# Side-chain swaps in a minibinder against a lipoyl-binding domain

The starting design is a 63-residue minibinder that rests two helices against a lipoyl-binding domain-containing protein from Eubacteriales. All structures and outcomes here come from computation, with no affinity ever measured.

Target sequence: MEFNYDKFAFRVKEYYLYHQDECWVKQEENGLVTVGITDYMQKTGGDVAFVELLEAGAAVKQGGEMGSMETIKTTMTLVAPVSGVIKEVNGALEDEPQQINQDPYGSGWIYKIEPADLAGAKQALMDAKTYFPLMEEKIKNEMTK

Starting design: MMTPEEARELDERFRRIIRRLYERTRRAVRAGEFGKAEKLYRGLLATLRKYEEFLEEVERQAQ

Predicted structure:
């Protein structure tokens, strides 16, 4: 799915779930979820210079802080899209945080989390078809100011 | 066109990021972690190129 505005293309990955604070969720076959930030967030936030991530074993709560990133423009808070325990952290991001900008839905993944209650978490998550028009509205609002 | 305050804030952020990238690259070199150092150095160069563009834009707006 793609929305074009001016010279920018904003992409949404079908079959991922989305949190209102711009983190995506991919269900894995092993019962974990992979999470990262949306293409909208990385495009509006700018080039990522550093990340400050939690370690594997850390517990997170849906809607709570799960790290931060510093860009040329600003410092952004990462908001957990599900509650659970972090099982894996993308080690590449310490040295190559630009993967978040280059491939936010793929190699730019941030954590793998063992969810406490995935079915319950989904009540606060959107599918791509629900998220996409909300993203479009945000872009139109920012670009017309 | 950036305001003078916006330009100062962005300049400070560039300088902070460049200093931190430089220090991380230097630590990697001293530790013999040359693959890590190369990745960090590429990030430093990319940031320096963007900083140069920023400085040129500030100069253009001052004219």
């Amino acid at each position: 799915m793609e929305f074009n505005y001016d010279k920018f293309a904003f992409r949404v990955k079908e079959y991922y779930l989305y949190h209102q604070d711009e983190c995506w969720v991919k269900q894995e076959e092993n019962g974990l979820v992979t999470v990262g930030i949306t293409d909208y967030m990385q495009k509006t936030g700018g080039d990522v210079a550093f990340v400050e991530l939690l370690e594997a074993g850390a517990a997170v709560k849906q809607g709570g802080e799960m790290g931060s990133m510093e860009t040329i423009k600003t410092t952004m808070t990462l908001v957990a899209p599900v509650s659970g325990v972090i099982k894996e952290v993308n080690g590449a991001l310490e040295d190559e945080p630009q993967q978040i900008n280059q491939d936010p839905y793929g190699s730019g993944w941030i954590y793998k989390i063992e969810p406490a209650d995935l079915a319950g978490a989904k009540q606060a998550l959107m599918d791509a078809k629900t998220y996409f028009p909300l993203m479009e509205e945000k872009i139109k609002n920012e670009m017309t100011k | 066109m950036m305001t003078p305050e916006e330009a100062r804030e962005l300049d400070e952020r560039f300088r902070r990021i460049i200093r931190r990238l430089y220090e991380r690259t230097r630590r990697a070199v001293r530790a013999g972690e040359f693959g890590k150092a190369e990745k960090l150095y590429r990030g430093l160069l990319a940031t320096l190129r963007k900083y140069e563009e920023f400085l040129e834009e500030v100069e253009r707006q001052a004219q």

On binder helix 1, Leu10, Phe14, Ile17 and Leu21 cover a hydrophobic patch formed by target Ala49, Phe50 and Ile72. Alongside them, binder Arg13 and Arg16 pair with target Glu70, and Arg20 with target Glu52. Helix 2 offers Lys36, Lys39 and Lys50 to the target's acidic Glu94, Glu96 and Asp47, respectively.

## p.Phe14Leu

What happens when leucine replaces this helix 1 phenylalanine? The variant is a better predicted binder and becomes the best design so far. Both side chains touch target Ile72, but binder Lys50 now reaches that residue too. The smaller leucine may let its neighbours settle closer.

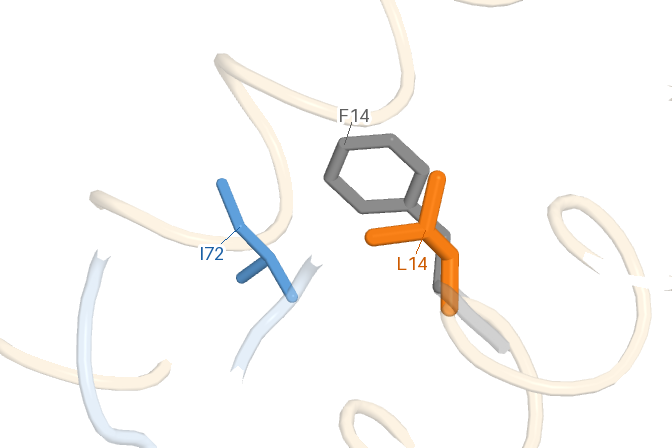
The p.Phe14Leu swap beside target Ile72, with the old side chain gray, the new one orange and target residues blue. Each close-up shows one of several predicted models, with close polar atoms joined by dashes; a bond that most other predictions lack is treated as absent in the text.

## p.Leu21Tyr/p.Arg24Lys

How does helix 1 fare with tyrosine at 21 and lysine at 24? The pair is predicted to diminish binding sharply and is dropped. Beforehand, Leu21 lies against target Phe50 and Arg24 hydrogen-bonds to the backbone of target Glu94; afterwards, the binder cannot be placed reliably. Tyrosine's bulk may crowd the patch, though neither swap is isolated.

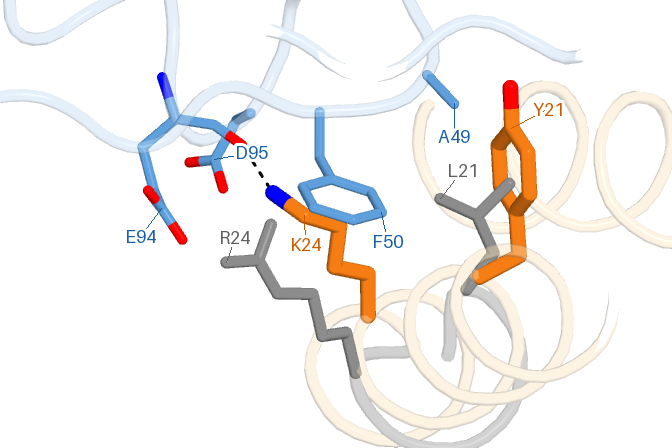
The p.Leu21Tyr/p.Arg24Lys swaps with target Ala49, Phe50, Glu94 and Asp95.

## p.Arg13Phe/p.Leu40Phe

What follows from adding a phenylalanine to each helix? This is a far poorer predicted binder, and neither swap is kept. Arg13 had paired with target Glu70 and hydrogen-bonded to target Thr74 and Thr75, while Leu40 touched target Asp95. No dependable complex emerges, plausibly because phenylalanine cannot supply arginine's polar bonds, although extra bulk at 40 could contribute.

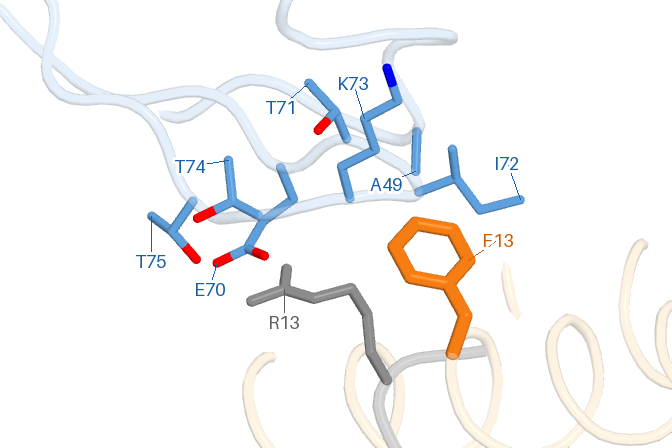
The p.Arg13Phe swap near target Ala49 and Glu70 through Thr75.

## p.Arg13His/p.Leu21Glu

Where do histidine at 13 and glutamate at 21 leave the design? Predicted binding is about unchanged, so the best design so far stands. His13 lacks the salt bridge but still touches target Glu70 and Ile72 through Thr74, and it hydrogen-bonds to the backbone of target Thr71. Glu21 meets target Phe50 as leucine did. Histidine's polar ring may cover part of arginine's role.

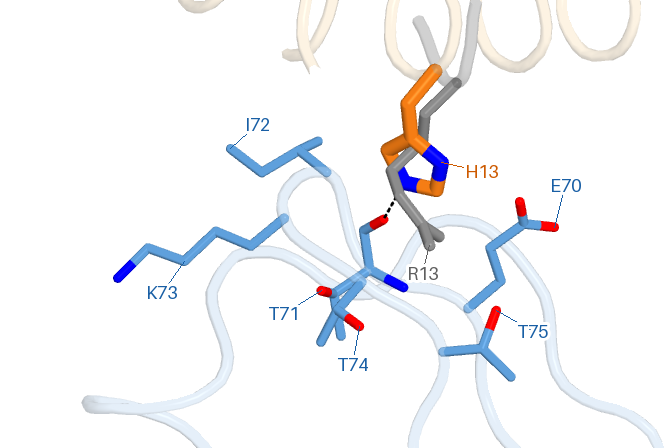
The p.Arg13His swap against target Glu70 through Thr75.

## p.Arg24Lys/p.Lys36Arg

What if positions 24 and 36 trade their basic side chains? The exchange is predicted to boost binding, and both swaps carry forward. Lys24 retains the backbone hydrogen bond to target Glu94 and adds a salt bridge with it. On helix 2, Arg36 forms a salt bridge with target Asp95, which lysine merely touched. Better charge pairing probably explains the gain, but the credit cannot be divided.

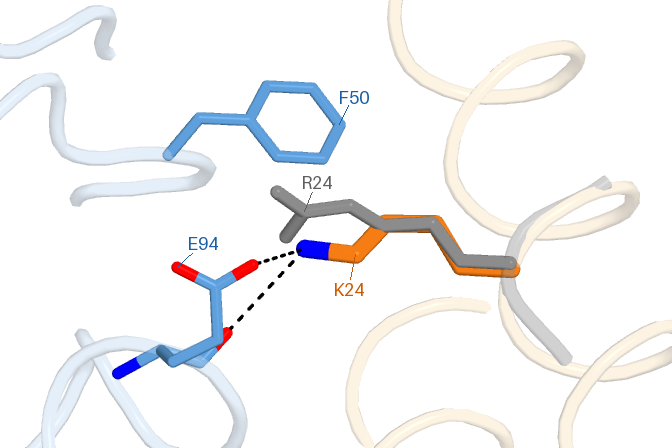
The p.Arg24Lys swap with target Phe50 and Glu94.

## p.Lys24Arg/p.Phe54Leu

How does restoring arginine at 24 work alongside leucine at 54? The result is a poorer predicted binder and is set aside. Arg24 leans on target Phe50 and gives up lysine's bonds to target Glu94. Position 54, on helix 2, makes no lasting target contact either way. The lost bonds are a likely cause, though leucine could also alter the binder's own packing.

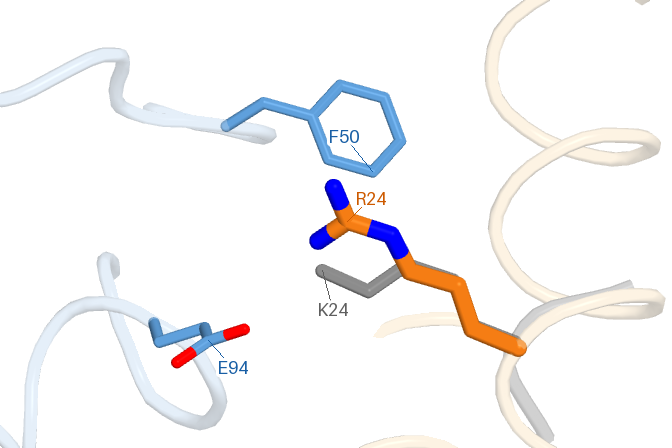
The p.Lys24Arg swap near target Phe50 and Glu94.

## p.Thr47Ile/p.Phe54Leu

What do isoleucine at 47 and leucine at 54 do on helix 2? They yield a comparable predicted binder and are not adopted. Ile47 grazes target Ile72, whereas threonine had no stable contact, and position 54 stays off the interface. Elsewhere, binder Lys24 gains contact with target Phe50 while Arg13 loses its hydrogen bond to target Thr75, changes that may offset each other.

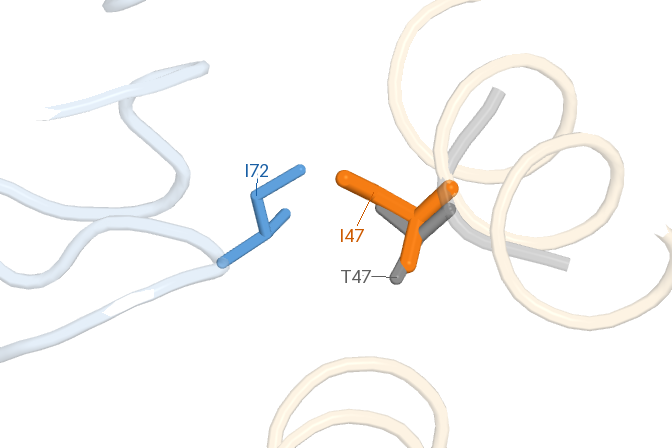
The p.Thr47Ile swap beside target Ile72.

## p.Arg13Tyr/p.Lys39His

What comes of tyrosine at 13 with histidine at 39? These swaps are predicted to diminish binding greatly and are discarded. Arg13's salt bridge to target Glu70 and Lys39's to target Glu96 both rely on a positive charge that the replacements largely lack. That loss may be why the binder finds no convincing position.

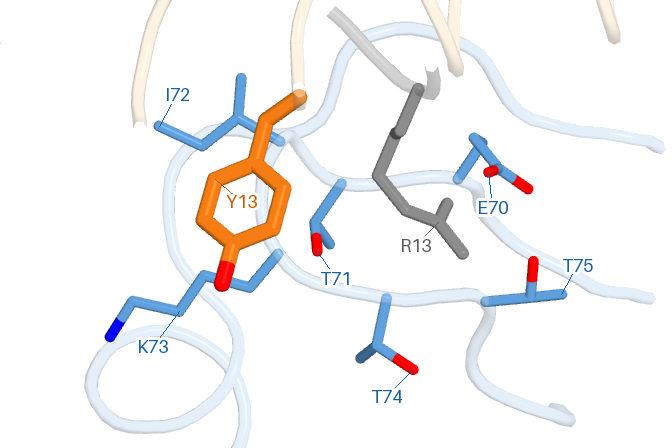
The p.Arg13Tyr swap with target Glu70 through Thr75.

## p.Gly35Glu

Does glutamate in place of this helix 2 glycine shift the prediction? Modelled binding stays about level, and glycine remains. Neither residue consistently reaches the target, so the added charge probably sits too far away to matter.

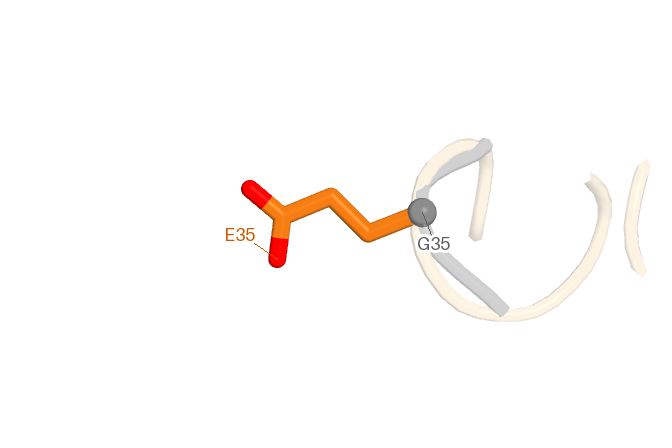
The p.Gly35Glu swap, with no target residue close enough to draw.

## p.Arg13Ile/p.Lys24Met

How does helix 1 respond to isoleucine at 13 and methionine at 24? A much poorer predicted binder results, leaving the best design so far in place. These nonpolar side chains cannot reproduce Arg13's bonds around target Glu70 or Lys24's to target Glu94. Either loss could matter, and the modelled complex is too uncertain to tell.

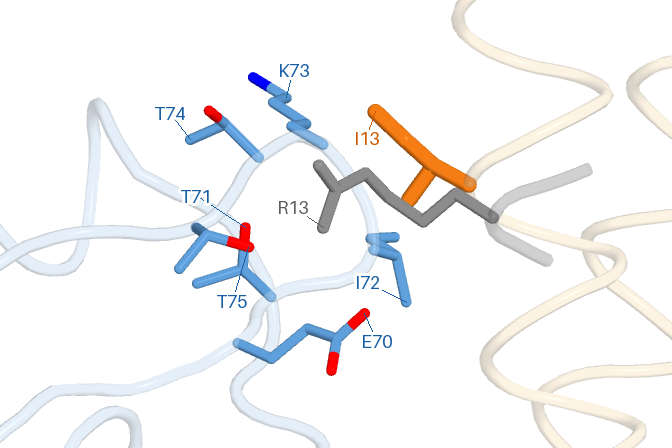
The p.Arg13Ile swap near target Glu70 through Thr75.

## p.Ile17Ala/p.Arg36Val

What is the effect of alanine at 17 and valine at 36? Together they are predicted to diminish binding severely, so both are rejected. Ile17 had nestled against target Ala49, Phe50 and Glu70, and Arg36 had paired with target Asp95. No trustworthy arrangement remains. The shorter side chains presumably sacrifice both hydrophobic cover and charge pairing.

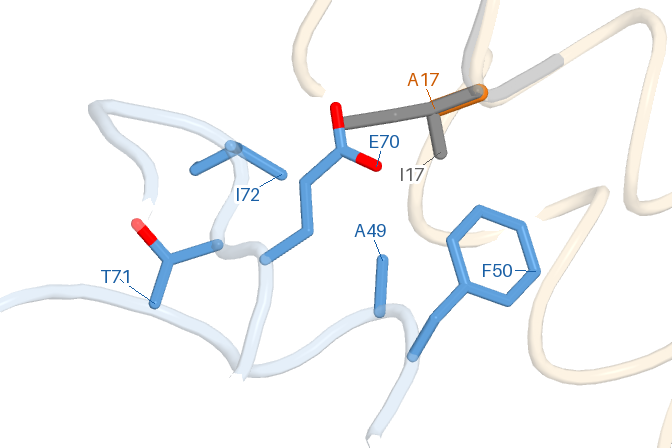
The p.Ile17Ala swap, laid onto the earlier design's pose, with target Ala49, Phe50 and Glu70 through Ile72.

## p.Ala46Tyr

What changes when this helix 2 alanine becomes tyrosine? The variant is a similar predicted binder and is not retained. Alanine had no regular target partner, while Tyr46 touches and hydrogen-bonds to target Asp47. The new bond may simply replace one that water would provide.

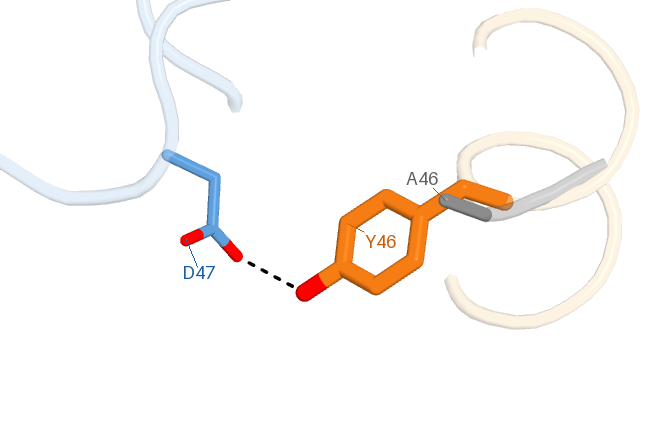
The p.Ala46Tyr swap beside target Asp47.

## p.Arg13Met/p.Lys39Asn

How do methionine at 13 and asparagine at 39 compare with the existing residues? They make a far poorer predicted binder and go no further. Its placement is unresolved. Methionine is flexible like arginine but cannot pair with target Glu70, and asparagine lacks lysine's reach and charge toward target Glu96; both shortfalls may contribute.

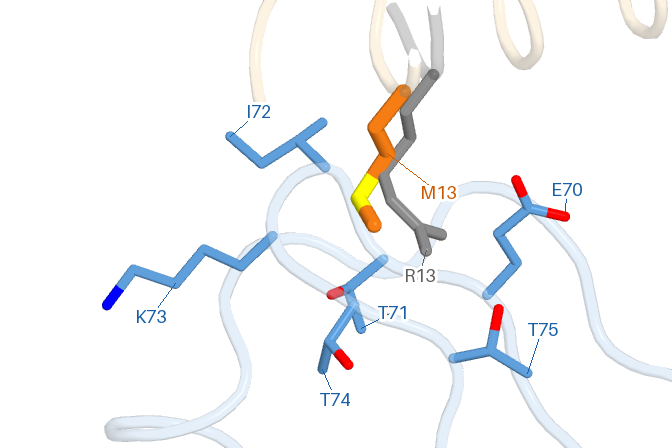
The p.Arg13Met swap against target Glu70 through Thr75.

## p.Arg36Lys/p.Lys39Met

What if helix 2 takes lysine at 36 and methionine at 39? The combination is predicted to diminish binding steeply and is abandoned. Arg36 and Lys39 had formed salt bridges with target Asp95 and Glu96, and now no clear binding mode appears. Earlier designs accommodate Lys36, so suspicion falls mainly on Met39, though it is not tested alone.

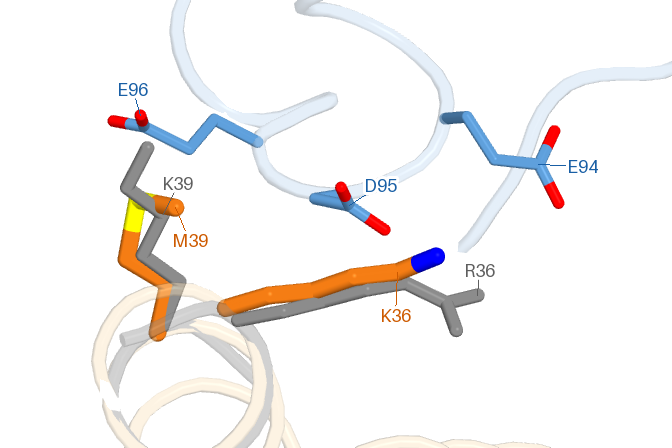
The p.Arg36Lys/p.Lys39Met swaps with target Glu94, Asp95 and Glu96.

## p.Ile17Tyr

How does tyrosine serve at position 17 of helix 1? This single swap gives a much poorer predicted binder, so isoleucine stays. Ile17 fits against target Ala49, Phe50 and Glu70, whereas the variant has no credible fit. The larger, polar-tipped ring is probably too much for that space.

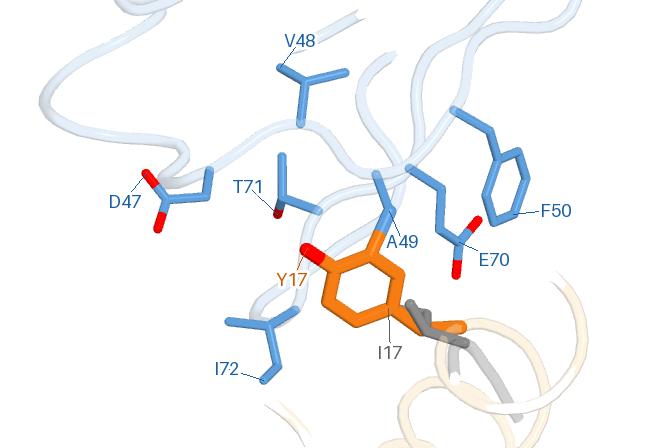
The p.Ile17Tyr swap among target Asp47 through Phe50 and Glu70 through Ile72.

## p.Thr47Ile/p.Arg49Glu

What results from isoleucine at 47 with glutamate at 49 on helix 2? The pair is predicted to boost binding and is kept. Ile47 gains a faint contact with target Ile72, neither residue at 49 steadily engages the target, and binder Lys39 loses its salt bridge to target Glu96. These contacts do not explain the gain, and neither swap can be credited alone.

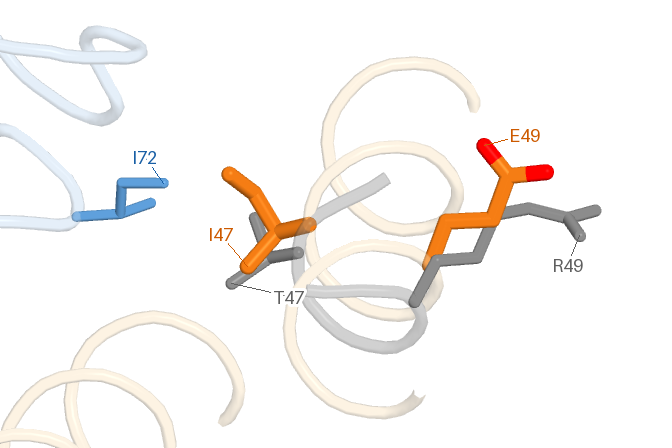
The p.Thr47Ile/p.Arg49Glu swaps with target Ile72.

## p.Phe14Leu/p.Arg24Lys/p.Lys36Arg/p.Thr47Ile/p.Arg49Glu

The overall best design carries these five swaps. It is a far better predicted binder than the starting design, with a confidently modelled interface.

Final design: MMTPEEARELDERLRRIIRRLYEKTRRAVRAGEFGRAEKLYRGLLAILEKYEEFLEEVERQAQ

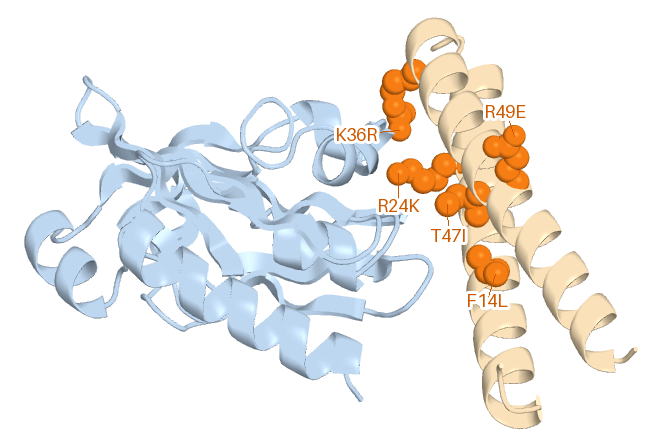
The final complex, with the target pale blue, the binder pale orange and side chains that differ from the start as orange spheres.

## What this target wants from a binder

The predictions favor a compact hydrophobic centre bordered by positive charges. Medium aliphatic side chains suit the centre: binder Leu14 against target Ile72, and Ile17 against target Ala49 and Phe50. Binder Leu21 also covers target Phe50, although glutamate is tolerated there alongside His13.

Around this centre, binder Arg13 ties target Glu70 to the nearby threonines, and histidine is the only replacement tried that preserves predicted binding. Binder Lys24, Arg36 and Lys39 suit the acidic stretch from target Glu94 to Glu96, even though Lys39's salt bridge appears dispensable. Binder Arg16, Arg20 and Lys50 pair with other target acids but are never varied.

The predictions argue against tyrosine at binder position 17. Less certainly, because the swaps come in pairs, they also disfavor alanine at 17, tyrosine at 21, nonpolar residues or tyrosine at 13, and removing the positive charge at 24, 36 or 39.